Nanobody mutations against a DnaA N-terminal domain-containing protein

The target is a DnaA N-terminal domain-containing protein from an unclassified Methylobacterium.

Target sequence: MHVDESVSGGGGSGGGNGSTEAAAAWGRVKRRLRAELGEDVFASWFARLELDCVVGGTARLTVPTRFLKSWIESHYLDRVLNTFKAEVEEIGRIEVGVRGTTAPVRPTRSRRHASLTLS

Starting nanobody: DVQLVESGGGLVQPGGSLRLSCAYSGSISGDYSMDWYRQAPGKERELVAGIMVRADSAADSTNYADSVKGRFTISRDSAKNTVYLQMNSLKPEDTAVYYCNAKIDVDDEVYSYWGQGTQVTVSS

In silico complex, binder last:
């Protein structure tokens, strides 16, 4: 049995620490998604999905735009969760955030949004 | 403003087929998605299938709920401003009001529009 790693996550290597194991597993998750979705779809939507951290069984992922967040949340959360869980059993939840791609006017962190106004 | 009109619902026997249409008015020049949701009485609205269209991408991205994979197919005809849901091998549990939802990216904000729904009833 690979060792162990119960205390560590870690991409197949040994034991390191949990965040290193989760980061390595994320690489394998992205490769699985690429194989399942095809190169064009993956490059358009998932290549820029990145792991920010894992806290308490939650993997926090980020994307550069709100549209990508919305699409992934509506359509792929379960697939991403199940694929990540197959690599790291402790993952029970996925959250997706938007990276700051605009000049930071410090926002707005509490806003999410859908739009209610289209003028 | 985008308006959506669903059509194609009806009564059909188990094992039968229907094709739903979602026609949209207005111009969509950016990225958008068109999704089908359904809601049976007393249940929450659930995603059935979706298609995401990029303004600058050659390939659409589609996705399906597990309960309909292999039986339902989503597609679009851009010349007619219409998205279709082909429903084959229908089962009584597919009975629901089906709604079309558009999500449109405008200046990094997502705007969401809903149609009024079309009833699908699968009954022997």
């Amino acid at each position: 049995m690979h060792v162990d790693e119960s205390v560590s996550g870690g991409g197949g290597s040994g034991g390191g620490n949990g965040s290193t194991e989760a980061a390595a597993a994320w690489g394998r998750v992205k490769r699985r998604l690429r194989a399942e979705l095809g190169e064009d779809v993956f490059a358009s939507w998932f290549a820029r999905l990145e792991l920010d951290c894992v806290v308490g069984g939650t993997a926090r992922l980020t994307v550069p735009t709100r549209f990508l967040k919305s699409w992934i949340e509506s359509h792929y959360l379960d697939r991403v969760l199940n694929t990540f869980k197959a690599e790291v059993e402790e993952i029970g939840r996925i959250e997706v955030g938007v990276r700051g791609t605009t000049a930071p006017v410090r926002p707005t962190r509490s806003r999410r949004h859908a739009s209610l106004t289209l003028s | 403003d985008v308006q959506l009109v669903e059509s194609g619902g009806g009564l059909v026997q188990p094992g039968g087929s229907l094709r739903l249409s979602c026609a949209y008015s207005g111009s969509i020049s950016g990225d958008y998605s068109m999704d089908w949701y359904r809601q049976a009485p007393g249940k929450e609205r659930e995603l059935v299938a979706g298609i995401m269209v990029r303004a600058d991408s050659a390939a659409d991205s589609t996705n399906y709920a597990d309960s309909v994979k292999g039986r339902f197919t989503i597609s679009r005809d851009s010349a007619k401003n219409t998205v279709y849901l082909q429903m084959n091998s229908l089962k009584p549990e597919d009975t629901a009001v089906y709604y079309c939802n558009a999500k449109i990216d405008v200046d990094d904000e997502v705007y969401s529009y809903w149609g009024q729904g079309t009833q699908v009833t699968v009954s022997s």

All structures and outcomes here come from computed predictions of the interface, not from measurements.

Problem: How does the nanobody mutant D35Q+R54K compare with the starting design?

Solution: Predicted affinity is about the same, so the start remains the working design. In CDR1, Q35 keeps the hydrogen bond that D35 makes to target H75 and also packs against that histidine, suggesting that the bond needs no negative charge. In CDR2, K54 rests on target W45 as R54 does, but in the shifted pose its positive charge is no longer close to target R48.

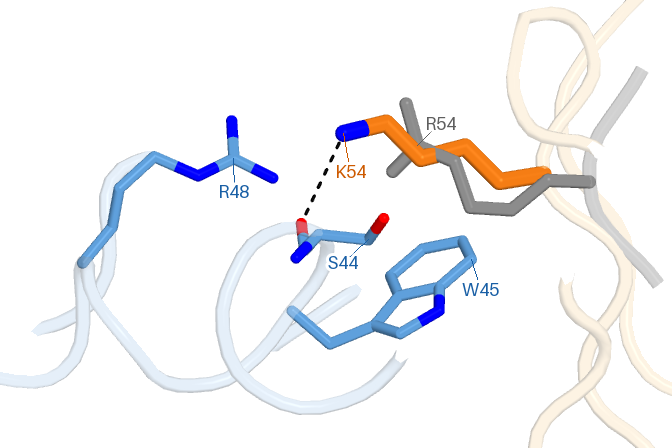
R54K beside target S44, W45 and R48, with the old side chain gray, the new one orange and target residues blue. These views use one predicted model apiece and draw its polar contacts as dashes; the text goes by what most predictions agree on, which may be fewer bonds.

Problem: What does G26S+S57Y do?

Solution: Predicted affinity rises, and this mutant becomes the working design. Neither position 26 in CDR1 nor 57 in CDR2 touches the target consistently, before or after. The pose shifts and nanobody D35 gains packing against target H75, but the contacts do not reveal which mutation helps.

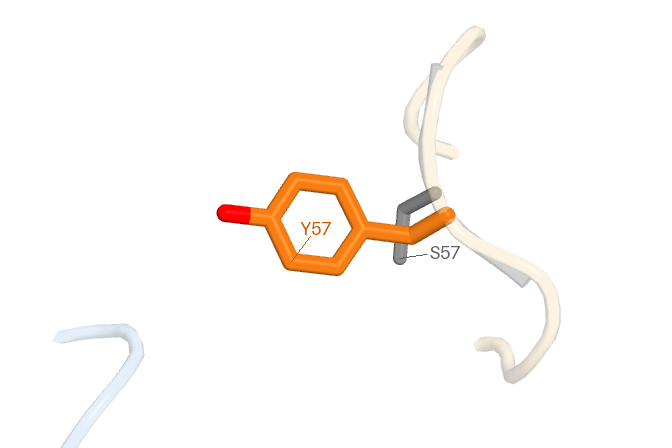
S57Y, with the old nanobody laid onto the new pose and no target residue near enough to draw.

Problem: What follows from D31E+G50D?

Solution: Predicted affinity falls sharply, with no reliable pose, and the mutant is discarded. In the working design, D31 in CDR1 lies against target F67, while G50 in CDR2 grazes target W71 and H75. The longer glutamate may fit poorly, or aspartate may force bulk and charge into a space suited to glycine.

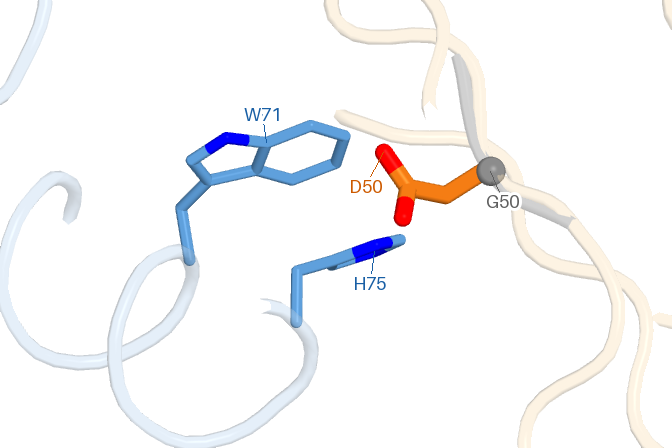
G50D laid onto the earlier design's pose, beside target W71 and H75.

Problem: How does the CDR3 mutant D105Y+V110M fare?

Solution: It is predicted to diminish binding greatly and is not kept. Beforehand, D105 and V110 both meet target F67, and V110 also meets target R66. Larger side chains might crowd this patch, although the mutant cannot be placed well enough to tell.

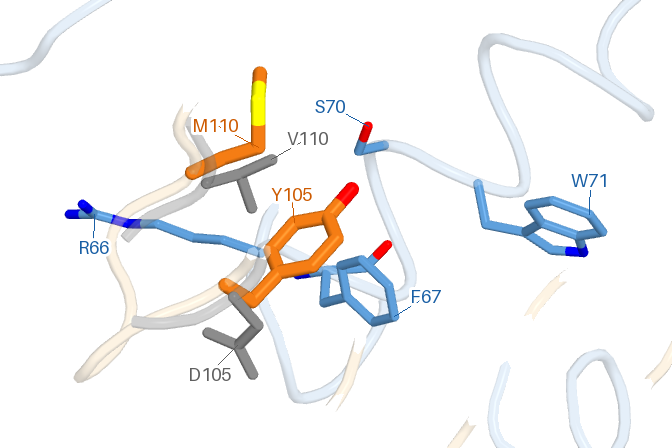
D105Y+V110M laid onto the earlier design's pose, with target R66, F67, S70 and W71.

Problem: What is the effect of M52R+K103M?

Solution: Predicted affinity falls steeply, and neither mutation is retained. M52 in CDR2 nestles among target W45, F67 and W71, whereas K103 in CDR3 only brushes target F67, S70 and S74. Partly burying a charged arginine among those rings could be costly, but no dependable pose emerges, and K103M may contribute.

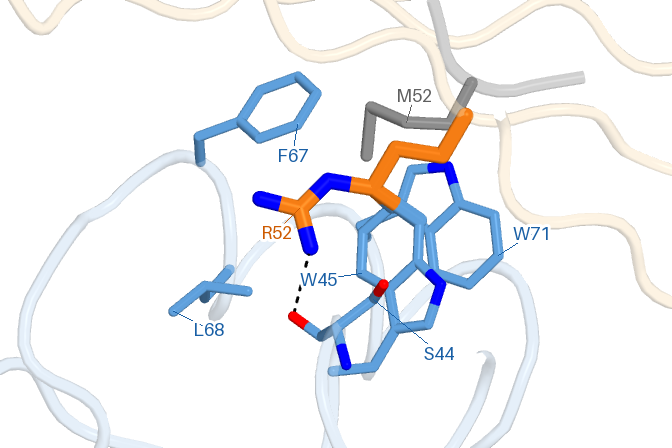
M52R with target S44, W45, F67, L68 and W71.

Problem: Does M52Y+V110S change predicted binding?

Solution: Yes, predicted affinity falls a long way, so the working design stands. The mutations replace M52, against target W45, F67 and W71, and V110, against target R66 and F67, and leave the pose uncertain. Both put hydroxyl groups where nonpolar side chains sit, which may weaken hydrophobic packing.

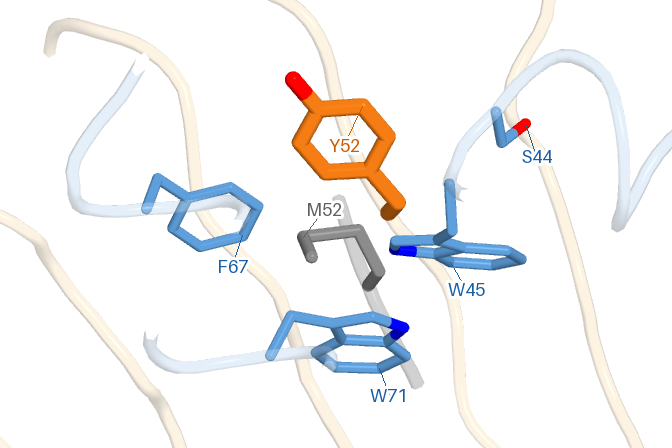
M52Y with target S44, W45, F67 and W71.

Problem: What happens with Y32F+Y113H?

Solution: Predicted affinity holds roughly steady despite a shifted pose, and the mutant is not adopted. Position 32 in CDR1 grazes target F67 with or without its hydroxyl, and nanobody position 113 in CDR3 has no lasting contact in either form. Such marginal roles fit the neutral result.

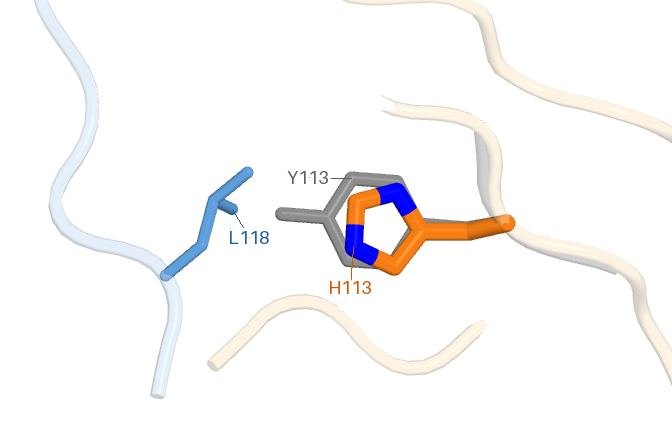
Y113H with target L118, the old nanobody laid onto the new pose.

Problem: How does S27T+D35N compare with the working design?

Solution: The pair is predicted to diminish binding and is dropped. S27 in CDR1 has no regular target partner, while D35 hydrogen-bonds to and packs against target H75; the mutant has no trustworthy pose. Asparagine may disturb that bond, but lost charge alone is a doubtful explanation, since neutral glutamine keeps the bond in D35Q+R54K.

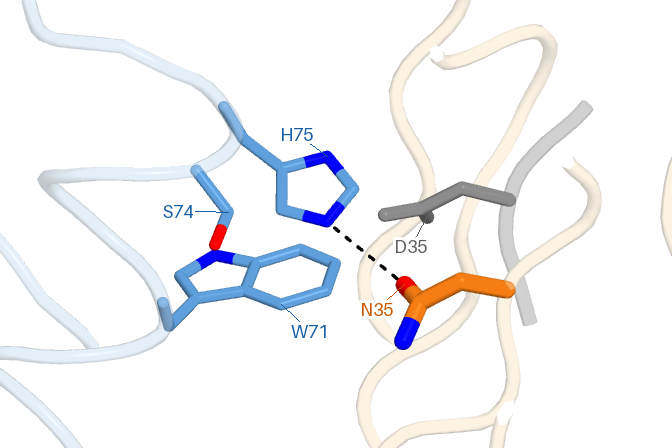
D35N with target W71, S74 and H75.

Problem: What comes of D108R+Y113G in CDR3?

Solution: Predicted affinity falls, the pose is unresolved, and the working design is unchanged. D108 lightly touches target R66, so an arginine there may introduce repulsion between positive charges. Nanobody Y113 has no stable contact to lose, though glycine could loosen the loop.

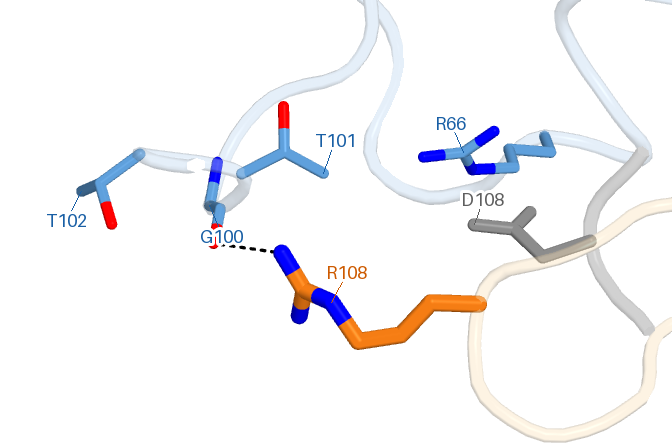
D108R with target R66, G100, T101 and T102.

Problem: Where does M52W+Y113M leave predicted affinity?

Solution: It stays about level, and the mutations are not carried forward. In a shifted pose, W52 keeps methionine's contacts with target W45 and W71 but trades F67 for H75 and Y76. Nanobody S61 gains a hydrogen bond to target W45, while nanobody position 113 remains unengaged. Position 52 apparently can accommodate a large, mostly nonpolar ring system.

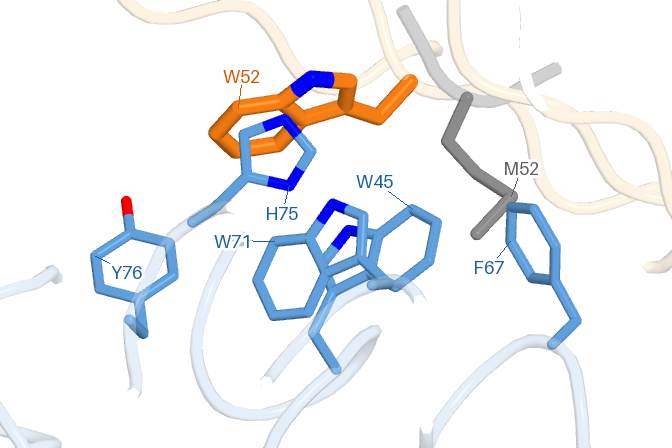
M52W with target W45, F67, W71, H75 and Y76.

Problem: What does lengthening two acidic side chains, in D31E+D105E, do?

Solution: It is predicted to diminish binding severely, and the mutant, which has no reliable pose, is set aside. Both original aspartates lie against target F67. Because charge is preserved, side-chain length or shape probably matters at one or both positions.

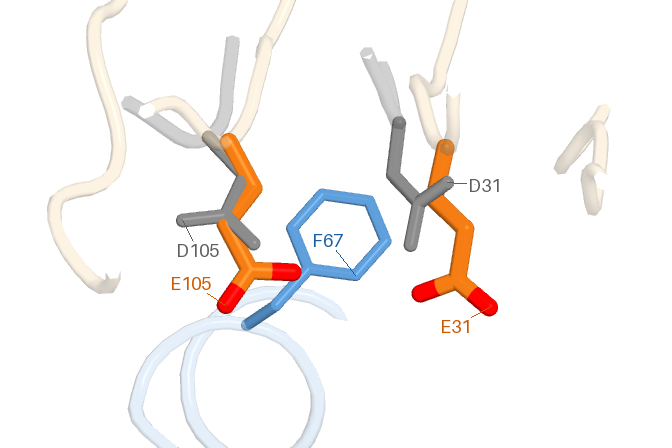
D31E+D105E with target F67.

Problem: How does V110L+Y113N turn out?

Solution: Predicted affinity falls, so the working design stays. The pose shifts, and L110 contacts target F67 and S70 where valine contacts R66 and F67. Nanobody position 113 has no steady partner either way, and its replacement is tolerated in two other mutants. That points tentatively to leucine fitting less well than the compact valine.

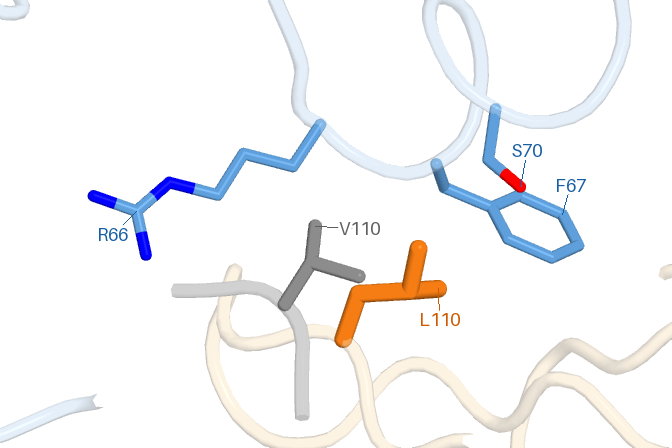
V110L with target R66, F67 and S70.

Problem: What is the result of D35S+D105P?

Solution: A large fall in predicted affinity rules this mutant out. Serine may be too short to reproduce the bond from D35 to target H75, and proline may distort CDR3 where D105 meets target F67. With no credible pose and both mutations made together, the cause remains open.

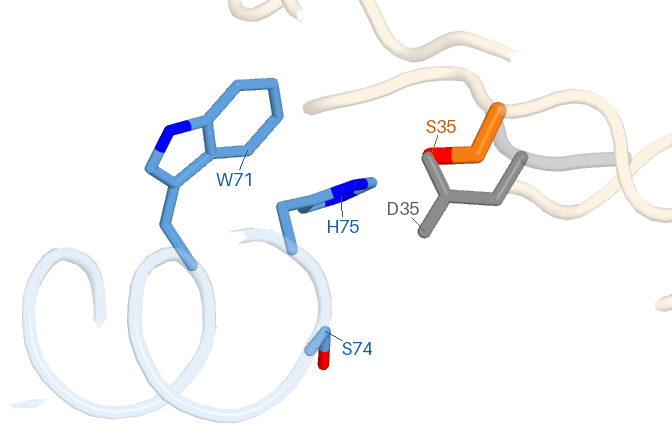
D35S with target W71, S74 and H75.

Problem: How does the nanobody respond to M52I+Y111D?

Solution: Predicted affinity falls heavily, the pose becomes uncertain, and the pair is rejected. Isoleucine is hydrophobic but branches near the backbone, so it may not settle among target W45, F67 and W71 as flexible methionine does. Y111 in CDR3 lacks a persistent contact in the working design, yet aspartate there could alter the loop.

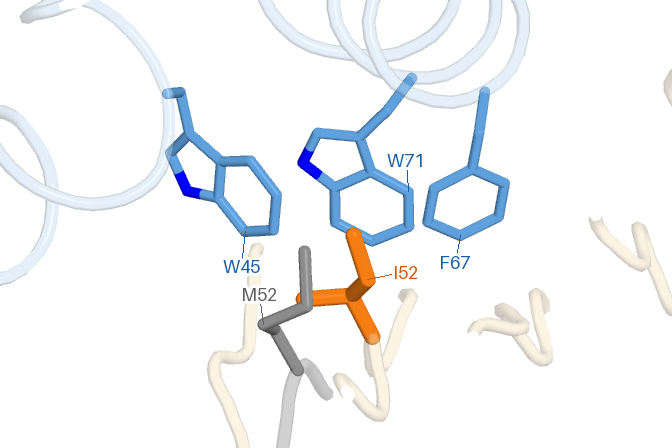
M52I with target W45, F67 and W71.

Problem: What happens with R54L+S112K?

Solution: This mutant is predicted to boost binding greatly and becomes the working design. R54 hydrogen-bonds to target S44, whereas L54 packs against S44 and F67. As the pose shifts, nanobody S33 reaches target F67 and nanobody M52 reaches target L68, while nanobody S61 loses its packing on target W45. Leucine plausibly suits this aromatic surface better than a charged arginine. Position 112 in CDR3 makes no consistent contact before or after, but an indirect contribution cannot be excluded.

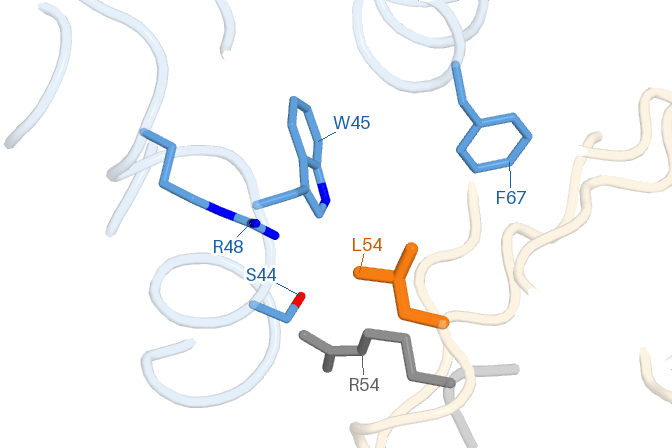
R54L with target S44, W45, R48 and F67.

Problem: What is the effect of G30M+A59T?

Solution: Predicted affinity rises, and both mutations join the working design. In CDR2, T59 rests against target D40, where alanine has no steady contact. Position 30 in CDR1 stays unengaged. Threonine's extra reach and polar character may suit this acidic spot, though its effect is not separated from that of G30M.

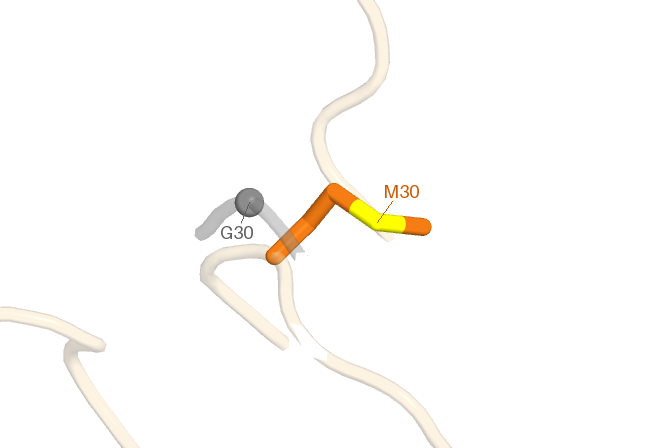
G30M, with no target residue near enough to draw.

Problem: How does Y32Q+Y57T fare?

Solution: Predicted affinity falls sharply, and the mutant is not kept. Q32 grazes target F67 much as tyrosine does. Y57 by now lies against target S44, a contact that T57 lacks. The pose shifts, separating nanobody M52 from target L68, L54 from target S44 and T59 from target D40. The ring at 57 may brace CDR2, although losing the ring at 32 could also matter.

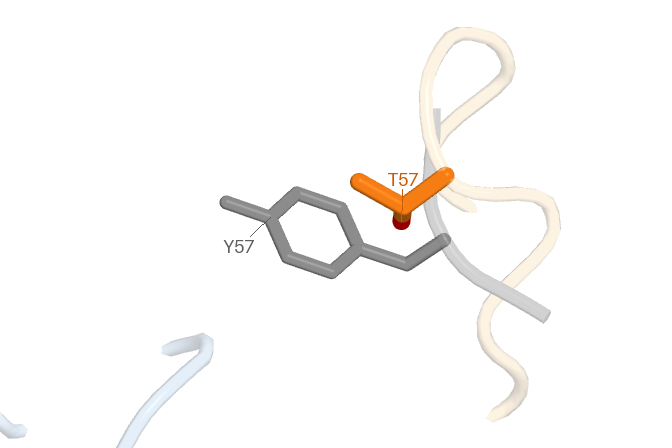
Y57T, with the old nanobody laid onto the new pose and no target residue within drawing range.

The best design overall carries G26S+G30M+R54L+S57Y+A59T+S112K, and its predicted affinity is far above that of the start.

Final nanobody: DVQLVESGGGLVQPGGSLRLSCAYSSSISMDYSMDWYRQAPGKERELVAGIMVLADYATDSTNYADSVKGRFTISRDSAKNTVYLQMNSLKPEDTAVYYCNAKIDVDDEVYKYWGQGTQVTVSS

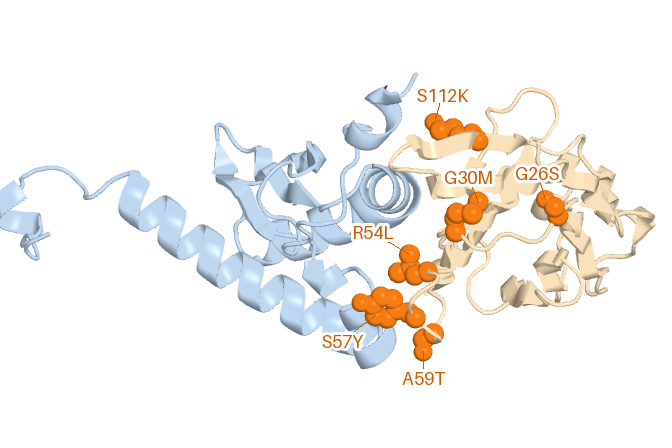
The whole final complex, with the target pale blue, the nanobody pale orange and side chains that differ from the start as orange spheres.

The predictions favor a binder that covers the target's aromatic patch of W45, F67 and W71 with well-fitted nonpolar side chains. Methionine at nanobody position 52 touches those rings and target L68, and tryptophan there appears tolerated. Leucine at 54 extends the packing to target S44, with tyrosine at 57 alongside and threonine at 59 reaching target D40. Around target F67, the predictions favor compact nanobody residues: D31, S33, D105 and V110.

At target H75, they favor hydrogen-bonding partners. Nanobody D35 supplies one, and glutamine seems able to substitute. The nanobody's framework residue N63 bonds to the backbone of target H75 and to target R79, while its L47 packs against H75, though neither is tested by mutation. Hydrogen bonds from nanobody S61 to target W45 and from nanobody D107 to target H113 also appear in the final model.

The predictions disfavor mutants with arginine, tyrosine or isoleucine at nanobody position 52, longer side chains at 31, 105 or 110, proline at 105, serine at 35 or 110, or asparagine at 35. The same holds for aspartate at 50, arginine at 108 near target R66, and removing the rings at 32 and 57 together. Because every mutation is tested with a partner, each single-position preference remains an inference.